The target was this domain of peptidase B from Enterobacterales: MTTETMQITLSHQPADARWGEKALLSTNNDGITIHLTGNGKLGAIQRAARKIDGQGIRQVTLAGEGWGLEQSWAFWQGFRGPKGQRSVEWPQLSADDRQELDRRLKIVDWVRDTINMPAEDLGPEQLRPAPLT
The starting binder was an 87-residue minibinder: QSRIEMARDLVKDLKREADRNGNKPMSTYLTGLLLALAEAEDDDDDDDFDELDFRLDNILDEFEENNPDGADRMRKIVRRLKRMLRQ

The site combined the target's Arg18 and Trp19, on a helix, with a strand and loop running through Leu25, Thr27, Asn28, Asn29, Asp30 and Gly31, and a second helix bearing Lys51 and Gln55. Met6 and Ile32 added a greasy patch, while Glu4 and Asp16 brought negative charge.

The binder met it with three helices. In its second helix, Tyr29 lay against Trp19, Asn28 and Asn29, and Leu35 against Leu25, Lys51 and Gln55. In its third, Ile59 sat on Trp19 and Glu65 formed a salt bridge with Arg18. Two acidic residues, Asp19 and Glu62, stood near the target's Glu4 and Asp16, like charge facing like.

The complexes were modelled and their interfaces then scored to predict binding, so nothing here was measured. Each step was compared with the parent, the design carried forward at that point.

The first step was T28N + L34M, in the second helix. The pair was predicted to enhance affinity for the target, and it became the parent. Asn28 kept Thr28's contact with Met6 and its hydrogen bonds to Thr27 and to the backbone of Asn28, and added one to the backbone of the target's Asn29. Met34 still lay against Gln55, as Leu34 had. The extra hydrogen bond may have helped, but the two replacements were not separated.

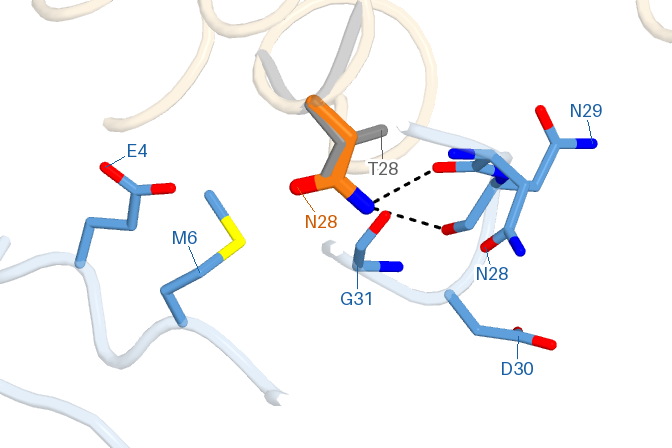
Close-up of T28N, with the old side chain in gray, the new one in orange and the target's Glu4, Met6, Asn28, Asn29, Asp30 and Gly31 in blue. The close-ups each come from a single predicted structure, whose polar contacts are dashed; a bond that most other predictions lack is treated as absent in the text.

Next came E65Y, in the third helix. The annotation read: probably a much worse binder. The parent stayed. Glu65 had held a salt bridge with the target's Arg18, which an uncharged Tyr cannot form. The model did not place the new complex reliably, so the contacts could not settle the cause.

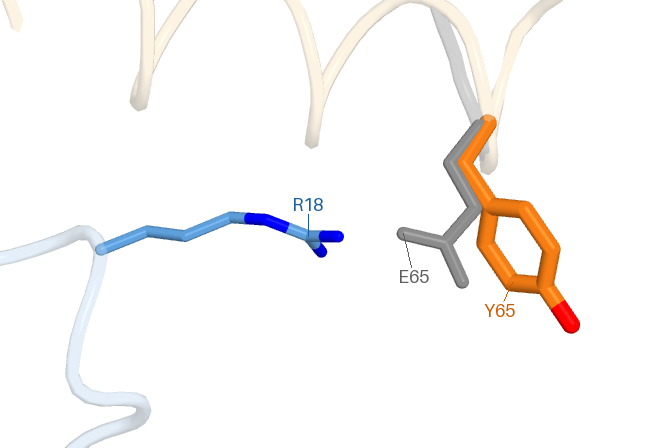
Close-up of E65Y beside the target's Arg18.

The following step was V11A, in the first helix. In this binder, the replacement was predicted to boost binding by a large margin, and it was carried forward. Neither Val11 nor Ala11 had a steady contact with the target, so the interface does not explain the gain.

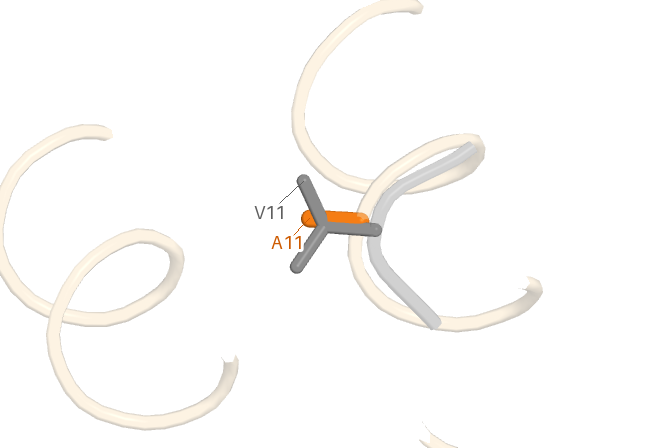
Close-up of V11A, where no target residue is close enough to be drawn.

Then D19Y + E65F were made together. The pair was predicted to be roughly neutral with respect to affinity for the target, and the parent was kept. Tyr19 settled against Glu4, where Asp19 had made no steady contact in the parent. The binder's Lys15 gained a salt bridge with Glu4, and its Ser27 a hydrogen bond to the same residue. Phe65, however, gave up the salt bridge with Arg18. Gains around Glu4 may have offset that loss; the pair cannot show it.

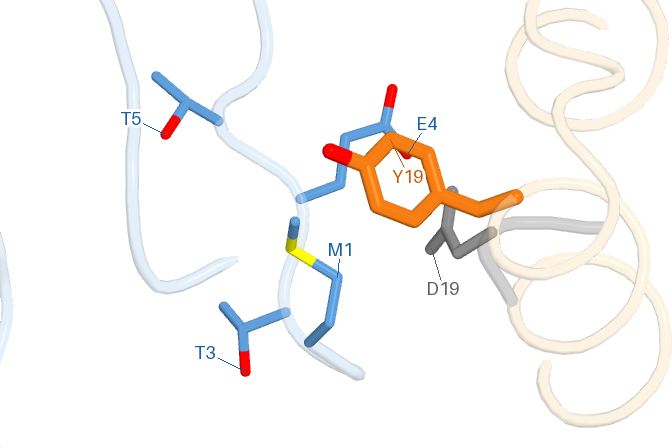
Close-up of D19Y, with the target's Met1, Thr3, Glu4 and Thr5.

At position 58, in the third helix, the step was N58T. Its annotation: probably a much worse binder, so the parent stood. Thr58 kept Asn58's contact with Arg18 and even gained a hydrogen bond to that residue's backbone. Elsewhere, the binder's Arg8 lost its hydrogen bond to Gln55, and Asp61 its salt bridge with Arg18. Those losses may have counted, since the contacts at position 58 itself do not explain the result.

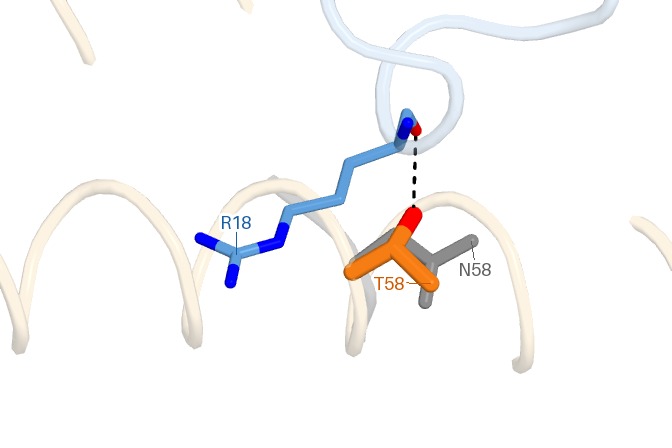
Close-up of N58T beside the target's Arg18.

P25L + T31F followed, both in the second helix. In this binder, the pair was predicted to reduce binding severely, and the parent was retained. Pro25 had rested on Asn29 and Thr31 on Met6, but neither new side chain could be placed with confidence. Phe is much larger than Thr and may not have fitted beside Met6, though P25L could equally be to blame.

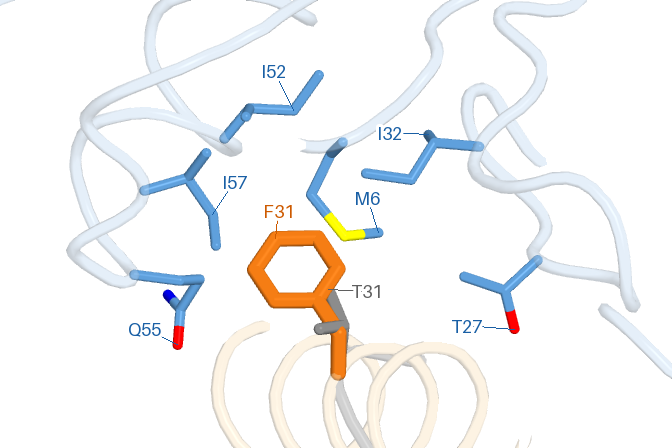
Close-up of T31F, with the target's Met6, Thr27, Ile32, Ile52, Gln55 and Ile57.

The next step, L35A, stood alone. It was predicted to reduce affinity for the target greatly, and the parent did not change. Leu35 had reached Leu25, Lys51 and Gln55 at once. The variant gave no reliable pose, but Ala is probably too small to fill the same space.

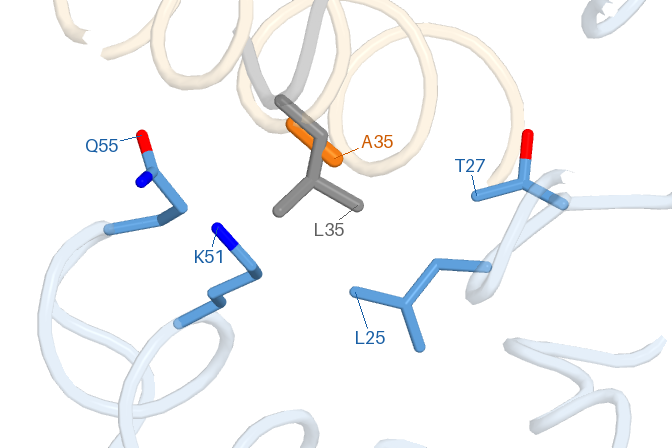
Close-up of L35A, with the variant laid onto the earlier design's pose, and the target's Leu25, Thr27, Lys51 and Gln55.

I59H came next, in the third helix. The annotation was again a prediction: probably a much worse binder. The parent stayed in place. His59 still lay against Trp19, as Ile59 had, but three contacts disappeared elsewhere: Arg8 to Gln55, the backbone hydrogen bond from the binder's Asn28 to Thr27, and Asp61 to Arg18. A polar ring probably suits the greasy face of Trp19 less well than Ile does.

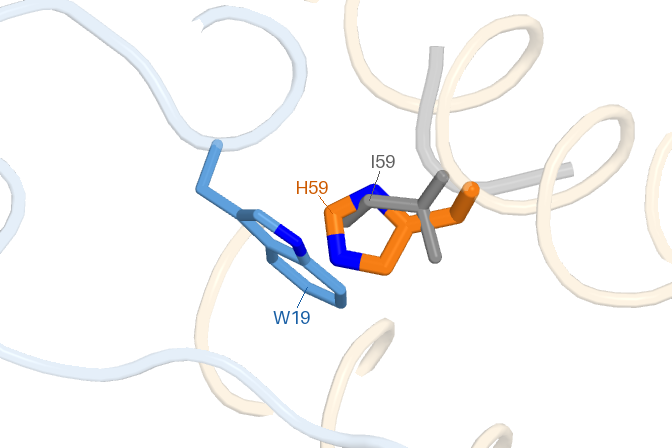
Close-up of I59H beside the target's Trp19.

The second helix was changed again with Y29N. In this binder, the replacement was predicted to reduce binding by a wide margin, and it was not carried forward. Tyr29 had spanned Trp19, Thr27 and Asn28. No dependable pose was found for Asn29, which is smaller and has no aromatic ring; losing that ring may be what hurt.

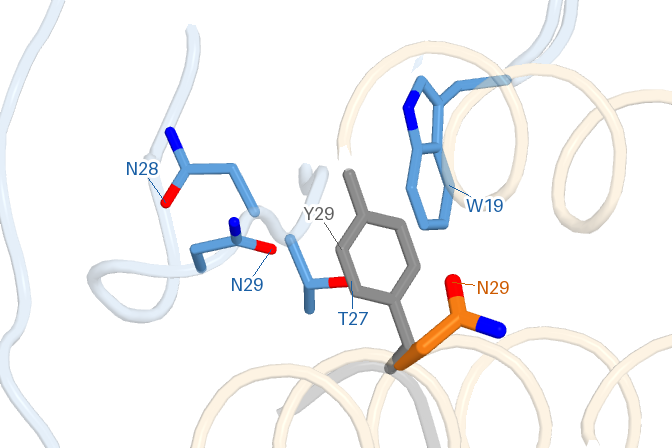
Close-up of Y29N, with the target's Trp19, Thr27, Asn28 and Asn29.

Position 58 returned with N58H. The substitution was predicted to reduce affinity for the target strongly, leaving the parent as it was. His58 kept the contact with Arg18. The binder's Thr31 gained one with Ile32, and its Asp42 a salt bridge with Lys51, while Arg8 to Gln55 and Asp61 to Arg18 were lost, as with Thr58. Those shared losses may matter, but position 58's own contact does not account for the drop.

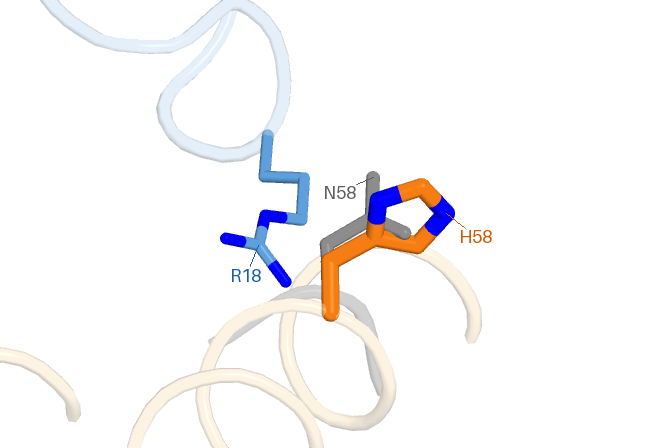
Close-up of N58H beside the target's Arg18.

Toward the end of the second helix, the step was A38P. The annotation: probably a worse binder, by a clear but not extreme amount. The parent was kept. Ala38 had only grazed Gln55, and Pro38 lost even that, while Glu39 gained a salt bridge with Lys51. Proline tends to disrupt helices, which is a likelier cause than the small lost contact.

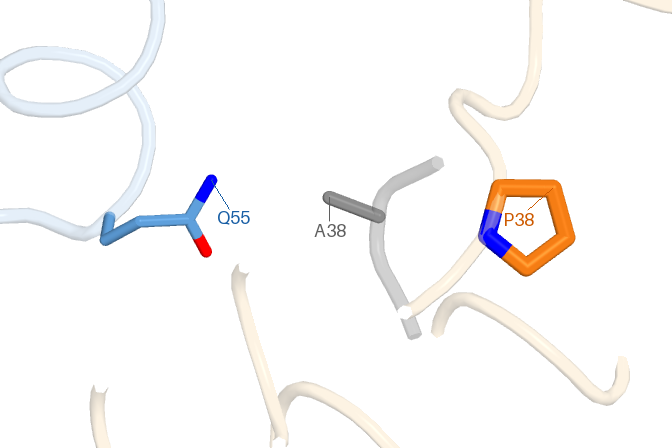
Close-up of A38P beside the target's Gln55.

N58Y was the next replacement. In this binder, it was predicted to reduce binding greatly, and the parent remained. Yet Tyr58 made more contacts than Asn58: it hydrogen-bonded to Asp16 and lay against Asp16, Arg18 and Trp19. Thr31 again reached Ile32, and Asp42 again paired with Lys51. The binder's Asn28 lost its backbone hydrogen bond to Thr27, Asp61 lost its salt bridge with Arg18, and Glu62 moved away from Asp16. The count of contacts plainly does not explain this result.

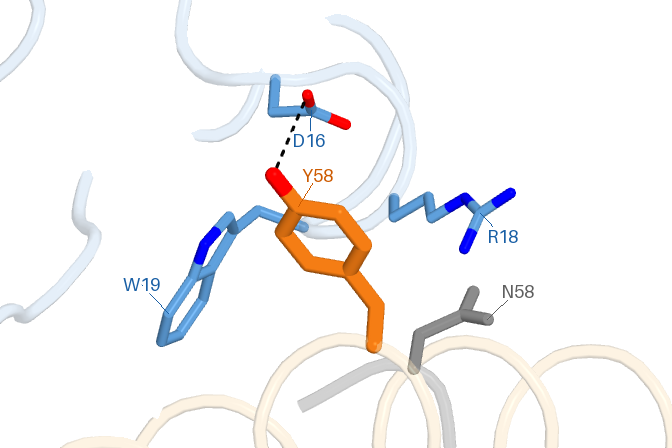
Close-up of N58Y, with the target's Asp16, Arg18 and Trp19.

One turn along the same helix came E62I. The substitution was predicted to enhance affinity for the target, and it became the parent. Glu62 had stood near Asp16, lain against Arg18 and Trp19, and hydrogen-bonded to Trp19. Ile62 gave up that bond but touched all three residues. Removing a negative charge from beside Asp16 probably helped. The salt bridge from Asp61 to Arg18 vanished here too, so its loss alone need not be harmful.

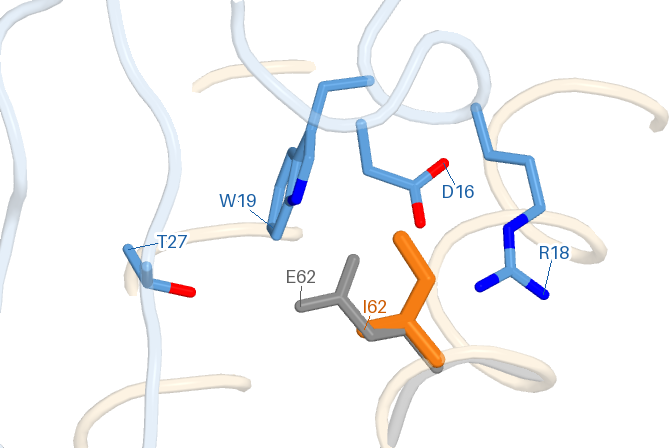
Close-up of E62I, with the target's Asp16, Arg18, Trp19 and Thr27.

G32L + I62L were then made together. The annotation predicted: probably a much worse binder. The parent was unchanged. Gly32 had brushed Trp19 and Thr27, and Ile62 had covered Asp16, Arg18 and Trp19; neither Leu had a trustworthy pose. Leu is far bulkier than Gly and may have crowded the interface, but the share due to I62L is unknown.

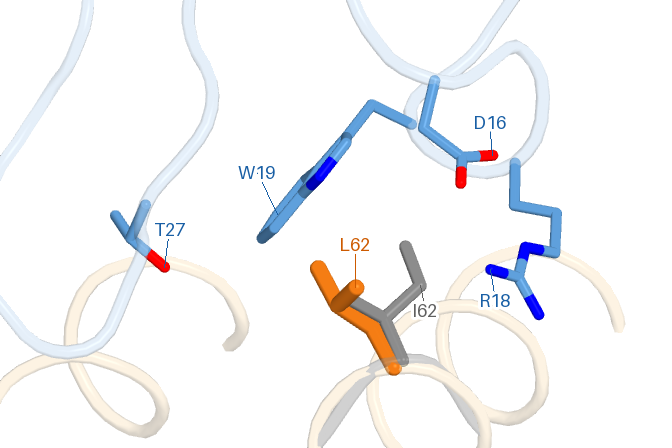
Close-up of I62L, with the variant laid onto the earlier design's pose, and the target's Asp16, Arg18, Trp19 and Thr27.

Position 29 came up once more, as Y29F. In this binder, the replacement was predicted not to alter binding appreciably, and the parent was kept. Phe29 held on to Thr27 and Asn28 but lost Trp19, while the binder's Asn58 gained a hydrogen bond to the backbone of Arg18. The aromatic ring seems to matter more than Tyr's hydroxyl.

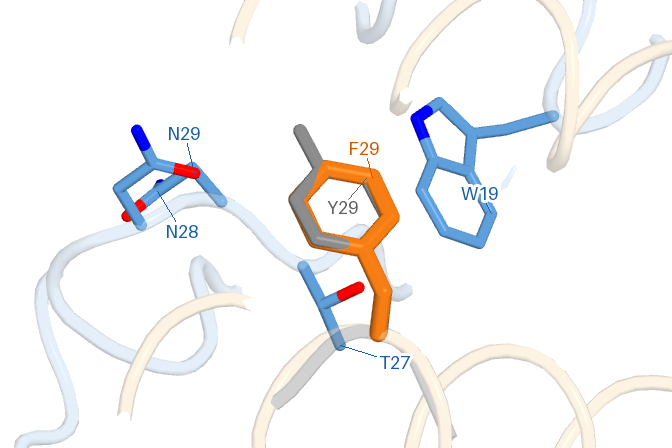
Close-up of Y29F, with the target's Trp19, Thr27, Asn28 and Asn29.

K24L + D61V removed two charges. The pair was predicted to be about neutral with respect to affinity for the target, so the parent stood. Lys24 had lain against Asp30; Leu24 only grazed Asn29. Position 61 touched Arg18 lightly before and after. Asn58 gained its hydrogen bond to the backbone of Arg18, and Ile62 lost Asp16. Perhaps neither charge was essential, or two opposite effects cancelled.

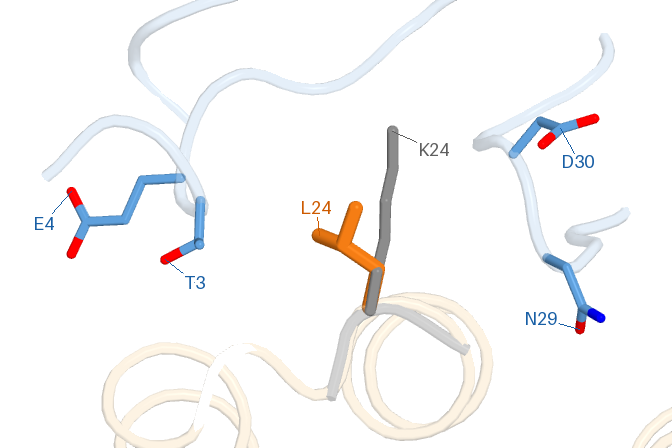
Close-up of K24L, with the target's Thr3, Glu4, Asn29 and Asp30.

Y29G + N67L followed. The annotation: probably a much worse binder, and the parent was retained. Gly29 kept only a faint contact with Thr27, and Leu67 lost Asn67's hydrogen bond to Asn29. Thr31 gained Thr27 and Ile32, and the binder's Asn66 a backbone hydrogen bond to Asn29. Against that, the binder's Asn28 lost its bond to the backbone of the target's Asn28, and Leu35 lost Lys51. The missing ring at 29 is a plausible cause, though N67L may have contributed.

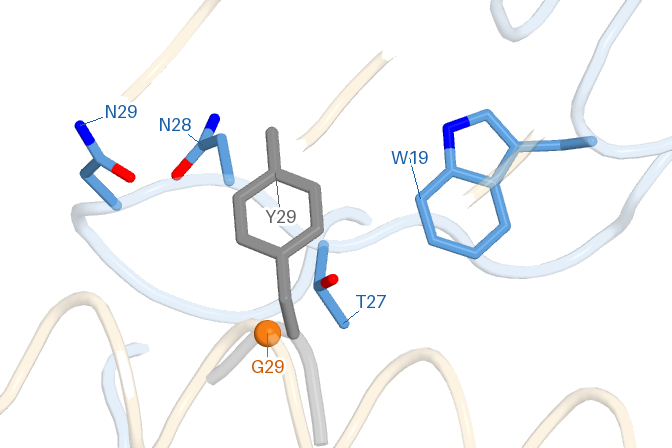
Close-up of Y29G, with the target's Trp19, Thr27, Asn28 and Asn29.

Then came Y29L + L35Y. In this binder, the pair was predicted to reduce binding heavily, and the parent did not move. Neither side chain could be placed reliably where Tyr29 and Leu35 had made their broad contacts. Leu29 is greasy but has no ring, and Tyr35 is larger than Leu; either could be at fault.

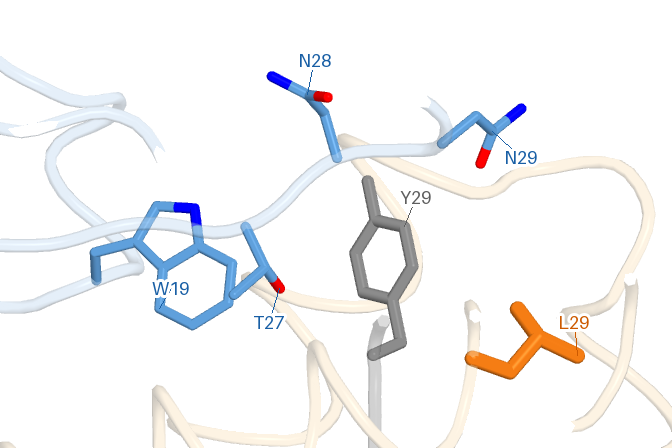
Close-up of Y29L, with the variant laid onto the earlier design's pose, and the target's Trp19, Thr27, Asn28 and Asn29.

Back in the first helix, the step was K12Y. The substitution was predicted to be about neutral with respect to affinity for the target, and it was not carried forward. Lys12 and Tyr12 both grazed Gln55 and Gly56 and did no more, which may be why the change mattered so little.

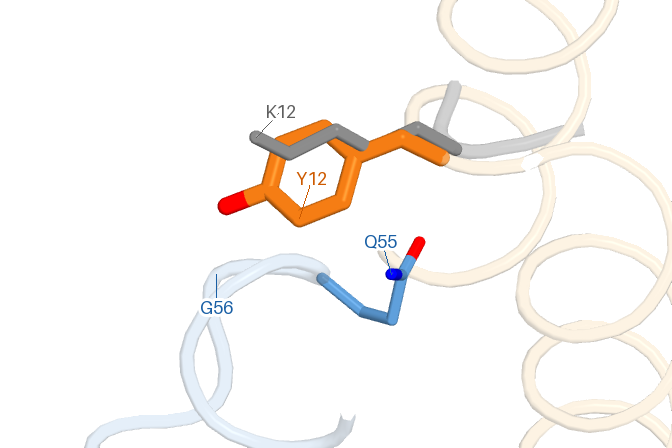
Close-up of K12Y, with the target's Gln55 and Gly56.

That left the parent from E62I as the best design overall, carrying V11A, T28N, L34M and E62I, and predicted to bind far better than the start: QSRIEMARDLAKDLKREADRNGNKPMSNYLTGLMLALAEAEDDDDDDDFDELDFRLDNILDIFEENNPDGADRMRKIVRRLKRMLRQ

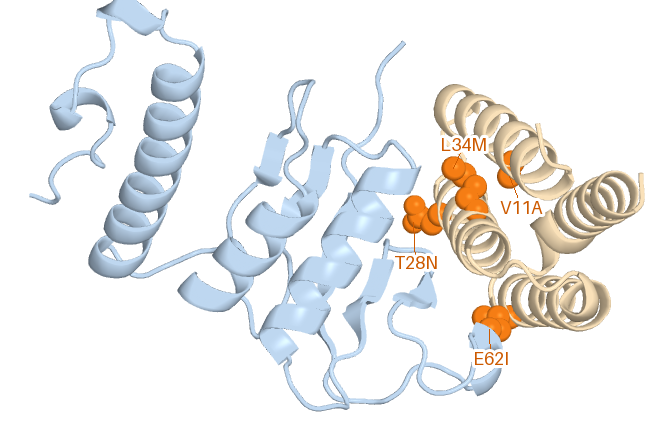
The whole final complex, with the target in pale blue, the binder in pale orange and the side chains that differ from the start as orange spheres.

What does this target want from a binder? The predictions favor an aromatic ring at position 29, over Thr27 and Asn28: Phe served about as well as Tyr, while Asn fared far worse, as did Gly and Leu in pairs. They favor Leu at 35, filling the space among Leu25, Lys51 and Gln55, and Ile at 59 against Trp19. At 62, a greasy Ile was preferred to an acid beside Asp16. Asn at 58 is best left alone, since Thr, His and Tyr all fell far behind, for reasons the contacts leave open.

Some lessons stay tentative. Asn at 28 offers hydrogen bonds to the target's loop, but it arrived with Met34. Glu65 pairs with Arg18, and Tyr there did badly, yet Phe was tolerated alongside D19Y. Ala at 11 was favored without touching the target. Position 12 looks permissive, and 24 may be. The predictions advise against proline at 38, and suggest caution about added bulk at 31 and 32, where the evidence comes only from paired replacements.